Scientist: The target is a glyoxalase from Actinomycetes, possibly a single domain, and the site spans strands, loops and part of a helix.

The target sequence is: MSSELRPKLLVSDADSAIDFYTQALGAELILRIADDHGVVNHAELTLDSVVFALAQSVEEWGWNDPESVGGSPVLIMLTVSDPDATVGHMVKHGAELVIPVDNRPYGKRQGRVKDPFGHLWVISGEPR

The starting nanobody is: EVQLVESGGGLVQAGGSLRLSCVASGITGDLDFMAWYRQPPGNERDWVATIGPDTIRYADSVKGRFTVSRDNAKNTLYLQMNSLEPEDTATYYCWDIDRTIWGQGTLVTVSS

Predicted structure:
């Protein structure tokens, strides 16, 4: 059995987050499961060959979004072909630039952004 | 391998009752975050109920007639359906929210 790791991001408004990730990252929604009140308890998005999930926060279940707990304990590293363009798109759609895109001494070009839902992304690629 | 298997479906007259079971196998741990959905013939899956560790929520169309319960010793989720109506006819599925798996479904047919 091989291992697979798939993060499930908790957000305060799941449909807004789906819109953000599809527009800013080019992700594609492939699954959305919700109740009659629009509370999404599971959604899956793809980025090329990578799948990640998200869900609406549910305080009673201990499913808390980053803003409700004062920050994120996780940095999500996403490798892309053009980190400058990707960070630019995220900021255009409401993400906060935390660390500008630059060449790093360990041989990568990276920037850090906080998305509108409080999740922290390290956008990584190859130097120019 | 984790699996969910529903059972207890069948043909019942309006006003009758059925109890569905959803047995989980191959799991480690409890069935803390579960849901029931149903798919009427020719339609999309509709939410029926969600059960968390301390909460249970029902769709308005079934509230008061359906009851969800859980027996973690048997790794089984139940749906007690009373006062059944023809519009309750559907294939019923259990959904494990944490493990992101569906059961295979069990057909309930309510005749008038």
């Amino acid at each position: 059995m091989s291992s697979e790791l798939r993060p499930k991001l908790l957000v305060s408004d799941a449909d807004s987050a789906i819109d953000f990730y599809t527009q800013a990252l080019g992700a594609e929604l492939i699954l959305r499961i919700a109740d009659d009140h629009g509370v999404v308890n599971h959604a899956e998005l793809t980025l090329d060959s990578v799948v990640f999930a998200l869900a609406q926060s549910v305080e009673e279940w201990g499913w808390n979004d980053p803003e409700s707990v004062g920050g994120s304990p996780v940095l999500i590293m996403l490798t892309v072909s053009d980190p400058d363009a990707t960070v630019g798109h995220m900021v255009k759609h409401g993400a906060e630039l935390v660390i500008p895109v630059d060449n790093r001494p360990y041989g990568k070009r990276q920037g850090r952004v906080k998305d509108p839902f409080g999740h922290l992304w390290v956008i990584s690629g190859e130097p120019r | 391998e984790v699996q969910l298997v529903e059972s207890g479906g069948g043909l019942v007259q309006a006003g009758g009752s059925l109890r569905l079971s959803c047995v989980a196998s191959g799991i480690t741990g409890d069935l803390d975050f579960m849901a029931w959905y149903r798919q009427p013939p020719g339609n999309e899956r509709d939410w029926v109920a969600t059960i968390g560790p301390d909460t249970i929520r029902y769709a308005d169309s079934v509230k008061g007639r359906f009851t969800v319960s859980r027996d973690n010793a048997k790794n089984t989720l139940y749906l007690q359906m009373n006062s059944l109506e023809p519009e309750d006819t559907a294939t019923y599925y259990c959904w494990d929210i944490d493990r992101t798996i569906w059961g295979q479904g069990t057909l309930v047919t309510v005749s008038s």

What does the site offer?

Colleague: With each chain numbered sequentially, not by an antibody scheme, the target presents acidic Asp35, Asp36 and Glu60, hydrophobic Ile33, Trp61 and Trp63, and polar Lys8, Asn41 and His42. All structures and binding outcomes here are computed, not measured.

Scientist: What does Thr100Ala do in the binder's CDR3, where threonine rests against target His42?

Colleague: The variant is expected to be a much stronger binder and becomes the parent sequence. Alanine keeps that contact, while new hydrogen bonds join binder Tyr37 and Trp95 to target Asn41, and binder Ile97's backbone to target Lys8. The smaller side chain may let the surfaces settle closer.

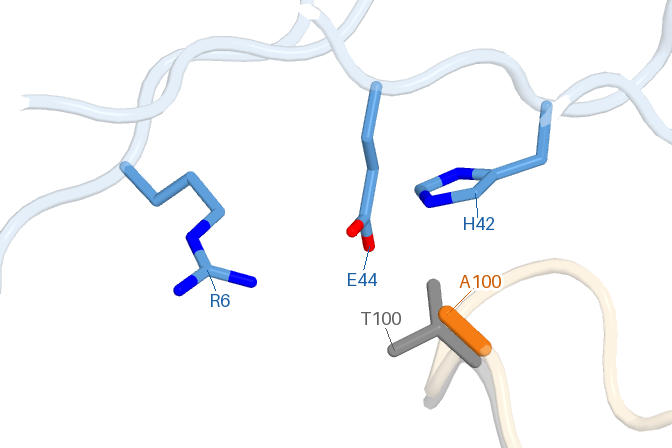
Thr100Ala, with the old side chain gray, the new one orange, and target Arg6, His42 and Glu44 blue. Only one of the repeated predictions is pictured each time, with dashes for its possible hydrogen bonds; the text follows the consensus of the predictions, so the two can differ.

Scientist: And Pro53Asp + Ala59Ser in CDR2? Proline lies against target Trp61, and alanine grazes target Asp36.

Colleague: A stronger binder is expected, so both carry forward. Ser59 hydrogen-bonds to target Asp36, Asp53 brushes target Glu60, and binder Gly52's backbone bonds to target Trp61. The added hydroxyl or a freer backbone could be responsible.

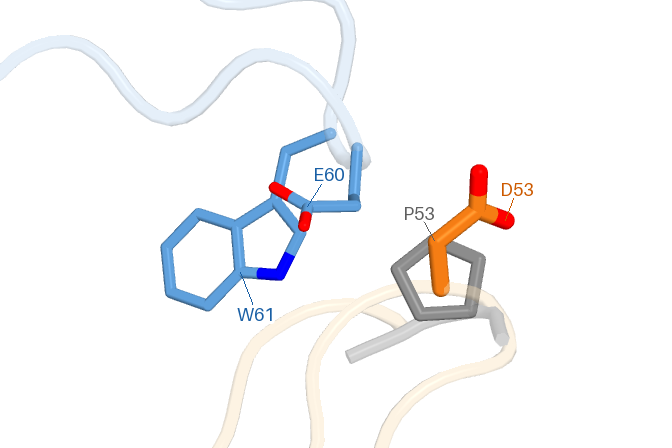
Pro53Asp beside target Glu60 and Trp61.

Scientist: What about Phe33Tyr + Arg57Gln? The CDR1 phenylalanine contacts target Trp61 and Trp63, while the CDR2 arginine just reaches target Glu60.

Colleague: This is expected to be a much weaker binder, with no reliable placement on the target. Tyrosine's hydroxyl may crowd the tryptophans, or losing a positive charge may hurt at this acidic site.

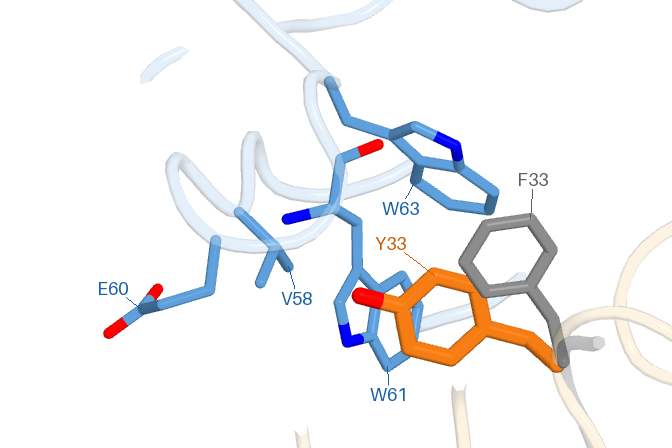
Phe33Tyr overlaid on the parent's pose, with target Val58, Glu60, Trp61 and Trp63.

Scientist: Thr50Leu + Ala100Tyr changes a CDR2 contact with target Trp61 and the CDR3 contact with target His42. What follows?

Colleague: A far weaker binder is expected. Its position is uncertain, but both substitutions add bulk where room may be scarce.

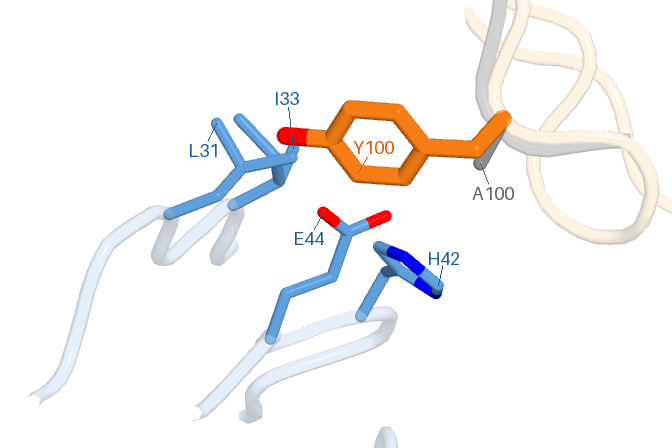
Ala100Tyr overlaid on the parent's pose, with target Leu31, Ile33, His42 and Glu44.

Scientist: How does Phe33Tyr + Gly52Leu fare? Phenylalanine meets both target tryptophans, and the CDR2 glycine's backbone bonds to target Trp61.

Colleague: It is expected to bind much more weakly, and no convincing complex emerges. Leucine might disturb a loop shape that glycine allows, though tyrosine could also be at fault.

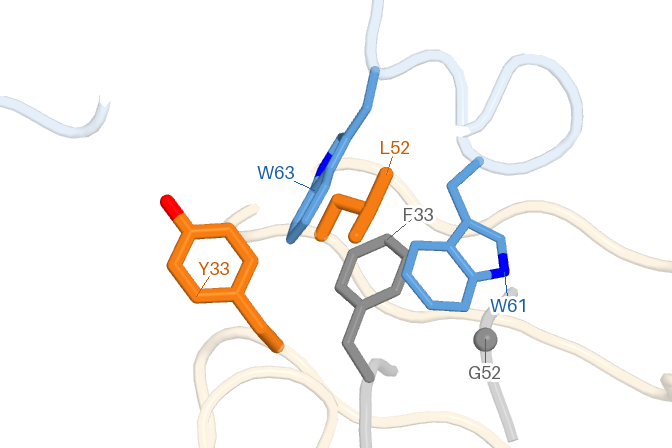
Phe33Tyr + Gly52Leu near target Trp61 and Trp63.

Scientist: And Thr50Trp + Asp98Gln? Threonine sits against target Trp61, and the CDR3 aspartate skims target Trp63.

Colleague: The expectation is a much weaker binder, without a dependable binding mode. An indole ring may not fit threonine's space, but the two effects cannot be separated.

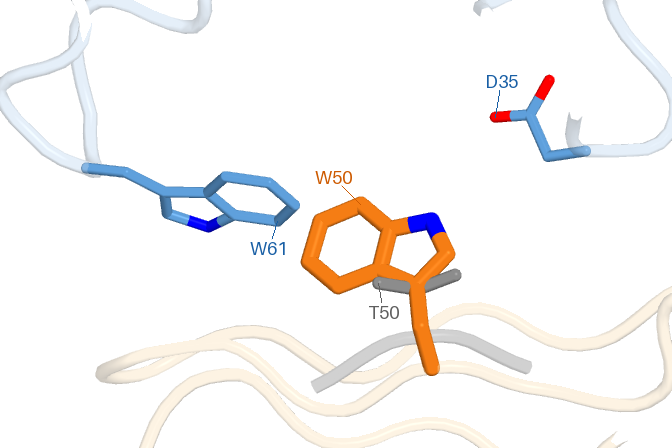
Thr50Trp beside target Asp35 and Trp61.

Scientist: Consider Asp53Asn + Ile97Val. Aspartate grazes target Glu60, while the CDR3 isoleucine contacts target Asn41, Trp61 and Trp63 and bonds through its backbone to target Lys8.

Colleague: That variant is expected to be a far weaker binder. Asn53 bonds to target Glu60's backbone, but Val97 retains only target Trp63. Binder Tyr37 and Gly52 lose their bonds to target Asn41 and Trp61, and binder Phe33 leaves target Trp63. One missing carbon may loosen the central packing.

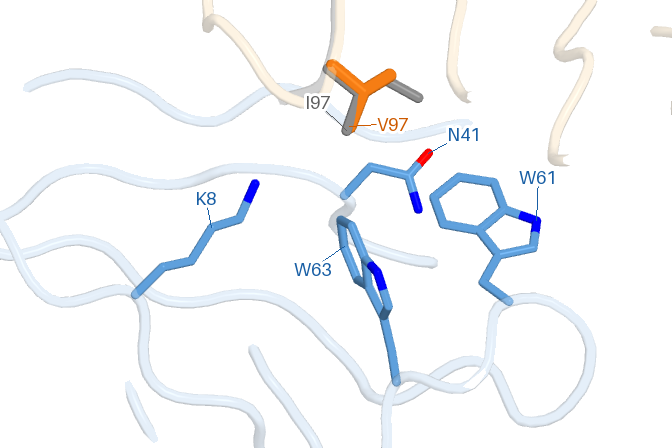
Ile97Val among target Lys8, Asn41, Trp61 and Trp63.

Scientist: What of Arg57His + Ala100Gly, where arginine brushes target Glu60 and alanine meets target His42?

Colleague: A much weaker binder is expected, and its placement is unresolved. Glycine removes a packing methyl and histidine most of the positive charge, so either may matter.

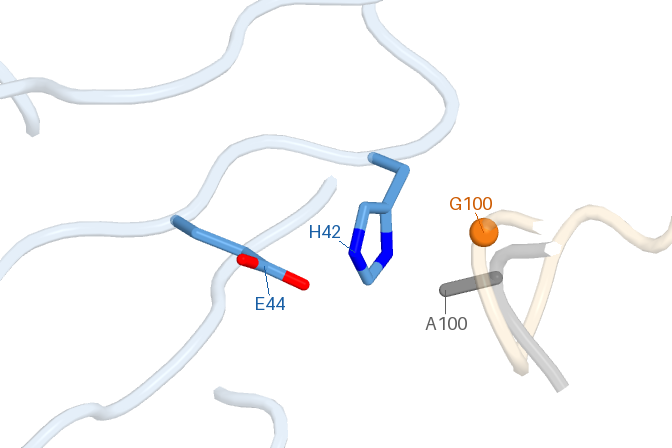
Ala100Gly beside target His42 and Glu44.

Scientist: Arg57Phe + Ser59Arg replaces that same arginine and the serine bonded to target Asp36. How does it compare?

Colleague: It is expected to be a much weaker binder. Arg59 forms a salt bridge with target Asp36, but Phe57 finds no lasting partner, and binder Tyr37 and Trp95 lose their bonds to target Asn41. The local gain apparently fails to offset disruption elsewhere.

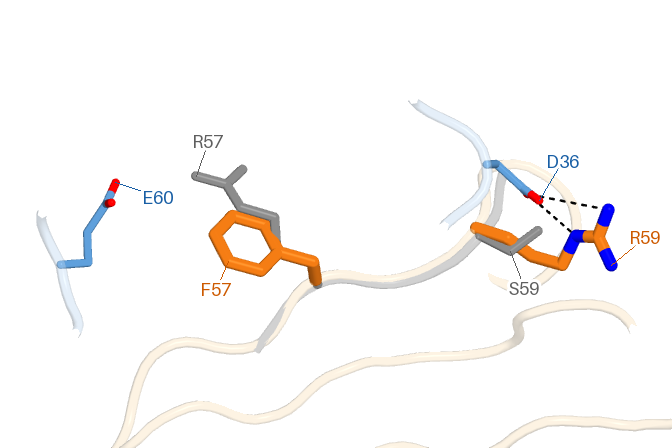
Arg57Phe + Ser59Arg with target Asp36 and Glu60.

Scientist: And Asp53Glu + Ile97Leu? Aspartate lightly touches target Glu60, and isoleucine nestles against the target's Asn41 and tryptophans.

Colleague: Here a far weaker binder is expected, with no trustworthy docking. Leucine matches isoleucine in size, so branching may matter, although the longer glutamate could contribute.

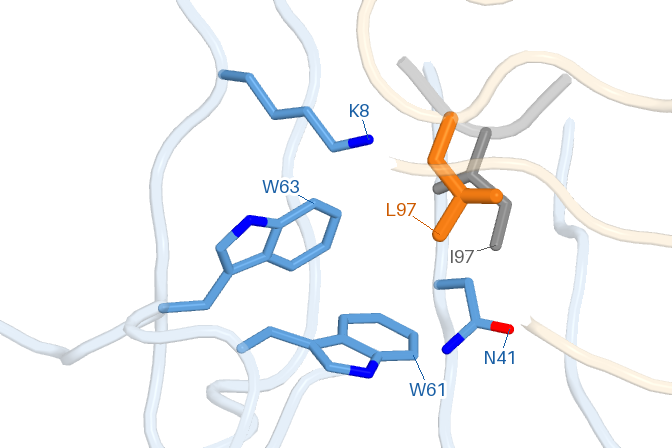
Ile97Leu among target Lys8, Asn41, Trp61 and Trp63.

Scientist: What happens with Gly52Glu + Ser59Tyr, whose original residues hydrogen-bond to target Trp61 and Asp36, respectively?

Colleague: The pair is expected to give a much weaker binder, with no clear orientation. Both add bulk, and the acidic site may repel glutamate.

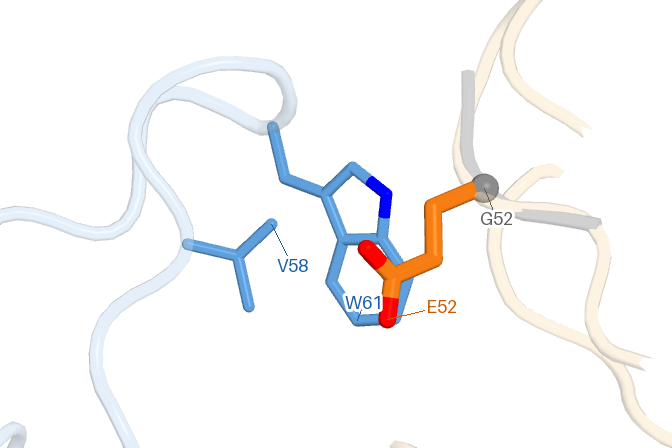
Gly52Glu overlaid on the parent's pose, with target Val58 and Trp61.

Scientist: How about Phe33His + Asp53Tyr? Phenylalanine touches both target tryptophans, and aspartate grazes target Glu60.

Colleague: This variant is expected to be a stronger binder and becomes the parent sequence. His33 keeps only target Trp61, which Tyr53 brushes. Binder Gly52 loses its backbone bond, but binder Arg57 regains a salt bridge to target Asp35 that the starting design has. That pairing may explain the gain, with neither substitution isolated.

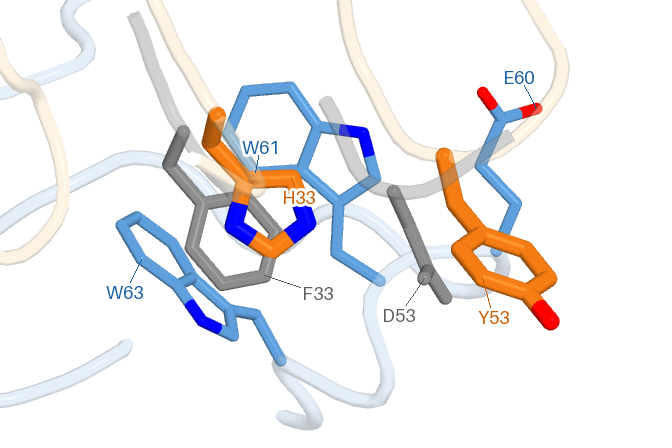
Phe33His + Asp53Tyr with target Glu60, Trp61 and Trp63.

Scientist: And Ile97Trp alone? Isoleucine still contacts target Lys8, Asn41, Trp61 and Trp63.

Colleague: A much weaker binder is expected, and it cannot be placed reliably. The large ring probably overfills the space that isoleucine occupies.

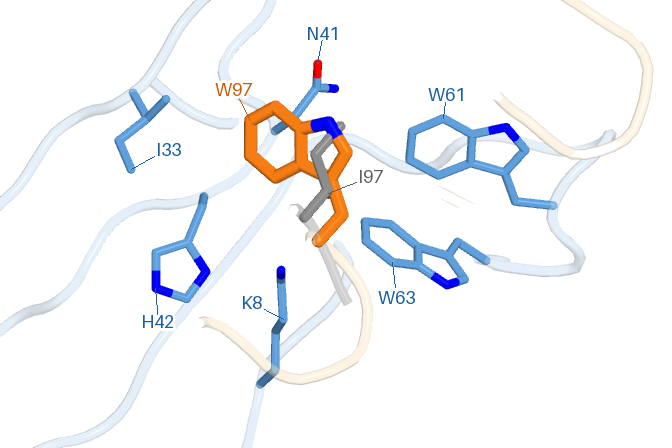
Ile97Trp among target Lys8, Ile33, Asn41, His42, Trp61 and Trp63.

Scientist: What about Thr55Ile + Ala100Tyr? The CDR2 threonine skims target Glu60, and alanine rests on target His42.

Colleague: Binding is expected to be far weaker, with no settled arrangement. Tyrosine may again be too large, while isoleucine removes a hydroxyl near a carboxylate.

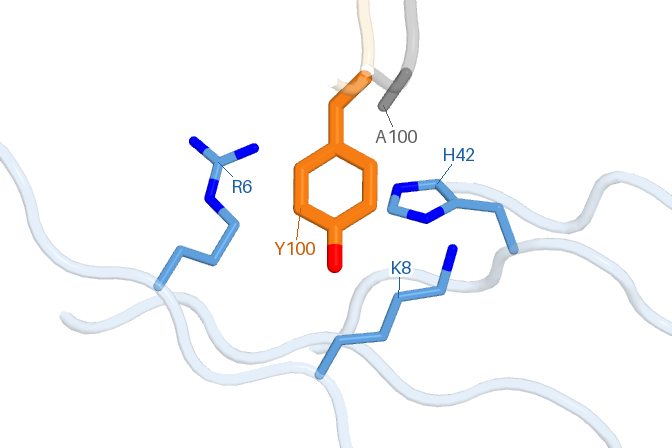
Ala100Tyr near target Arg6, Lys8 and His42.

Scientist: Take Gly52Lys + Arg57Asp. Glycine now only grazes target Trp61, and arginine pairs with target Asp35.

Colleague: That is expected to be a much weaker binder. Lys52 lies against target Trp61, while binder Thr50 loses its contact there. Asp57 hydrogen-bonds to target His37 but sits near target Asp35, probably turning attraction into repulsion.

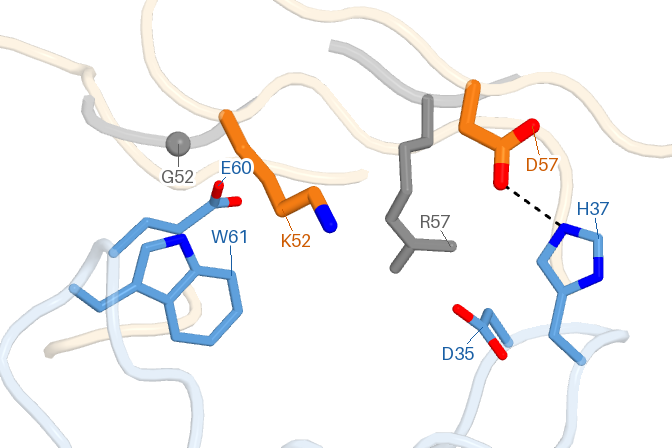
Gly52Lys + Arg57Asp with target Asp35, His37, Glu60 and Trp61.

Scientist: And Tyr53Asp + Asp54Ser in CDR2? Tyrosine brushes target Trp61, and aspartate has no consistent partner.

Colleague: A stronger binder is expected, and both join the parent sequence. The backbones of binder Asp53, Ser54 and Thr55 now hydrogen-bond to target Glu60, as does the serine hydroxyl. This cradle seems to outweigh having Asp53's negative charge near the glutamate.

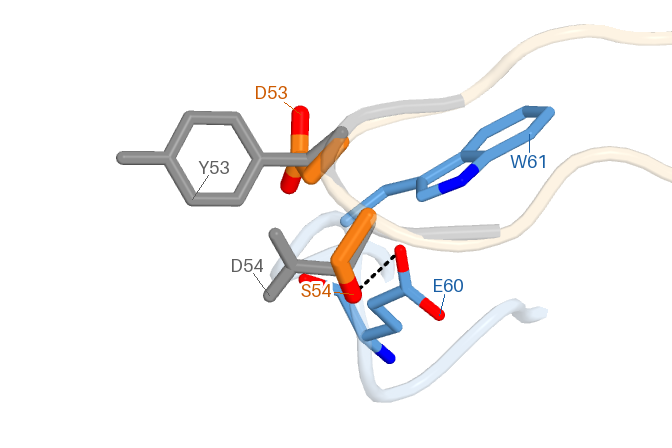
Tyr53Asp + Asp54Ser beside target Glu60 and Trp61.

Scientist: What does Thr50Asn + Ile97Thr do? Threonine meets target Trp61, and isoleucine contacts the target's Lys8, Asn41 and tryptophans.

Colleague: It is expected to make a much weaker binder. Thr97 keeps the same partners and Asn50 bonds to target Asn41, but binder Tyr37 loses its bond there, and binder Asp53 its backbone bond to target Glu60. Polar threonine may suit the tryptophans poorly, or asparagine may compete with the tyrosine.

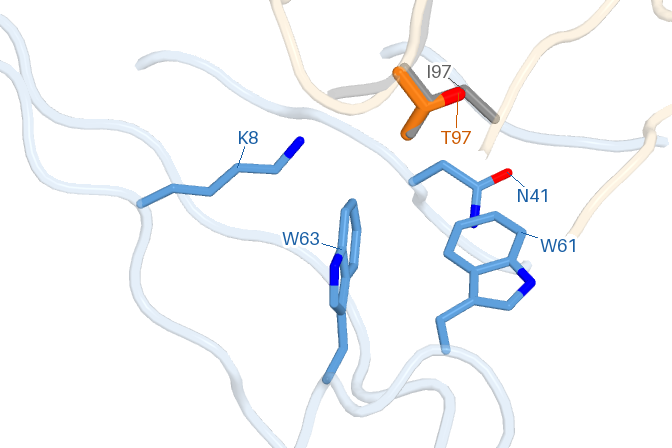
Ile97Thr among target Lys8, Asn41, Trp61 and Trp63.

Scientist: And His33Tyr + Ser59Ala, where histidine lies against target Trp61 and serine bonds to target Asp36?

Colleague: A far weaker binder is expected. Tyr33 keeps the tryptophan contact, but Ala59 only grazes target Asp36, and binder Asp53 leaves target Glu60. The missing serine hydroxyl and a shifted loop are both plausible causes.

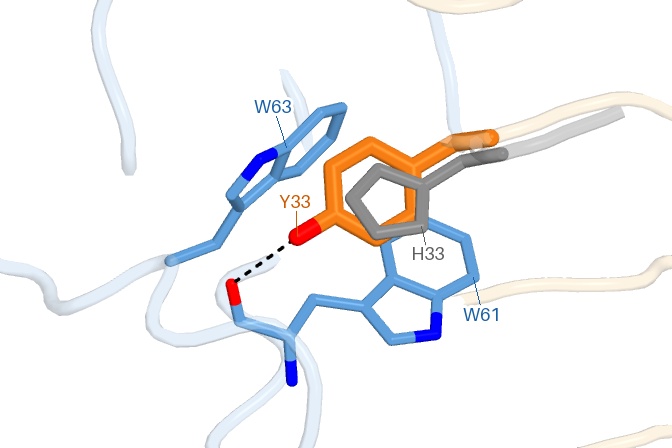
His33Tyr beside target Trp61 and Trp63.

Scientist: Which design comes out best overall?

Colleague: The one carrying Phe33His + Pro53Asp + Asp54Ser + Ala59Ser + Thr100Ala. It is expected to be a much stronger binder than the start, and its interface is confidently predicted.

Its sequence is: EVQLVESGGGLVQAGGSLRLSCVASGITGDLDHMAWYRQPPGNERDWVATIGDSTIRYSDSVKGRFTVSRDNAKNTLYLQMNSLEPEDTATYYCWDIDRAIWGQGTLVTVSS

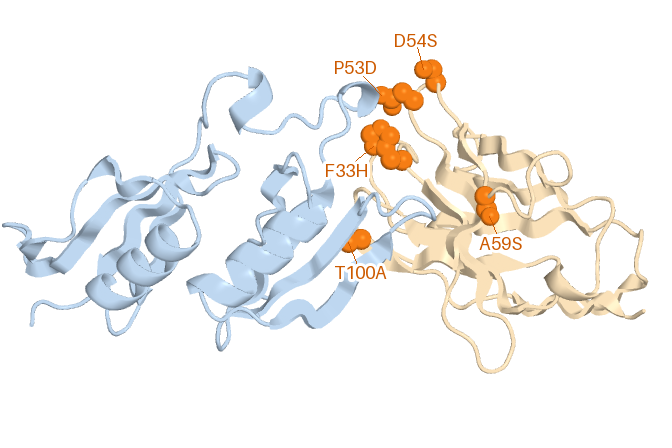
The final complex, with the target pale blue, the binder pale orange, and side chains that differ from the start as orange spheres.

Scientist: So what does this target want from a binder?

Colleague: The predictions favor closely fitted packing: isoleucine at binder position 97 against the target's tryptophans, alanine at 100 against target His42, and histidine at 33 and threonine at 50 against target Trp61. Binder Tyr37, Trp95 and Trp102 cover target Ile33, the first two also bonding to target Asn41, and binder Trp47 covers target Asp35 and Asp36, though no variant alters these aromatics.

For the target's acids, they favor a positive charge and hydrogen-bond donors: binder Arg57 for target Asp35, binder Ser59 for target Asp36, and the binder's Asp53, Ser54 and Thr55 loop around target Glu60.

They disfavor replacing binder Ile97 or Arg57, tyrosine at 33, glycine at 100, and added bulk at 50, 52, 59 or 100. Apart from Ile97Trp, those warnings rest on paired substitutions, so each is tentative.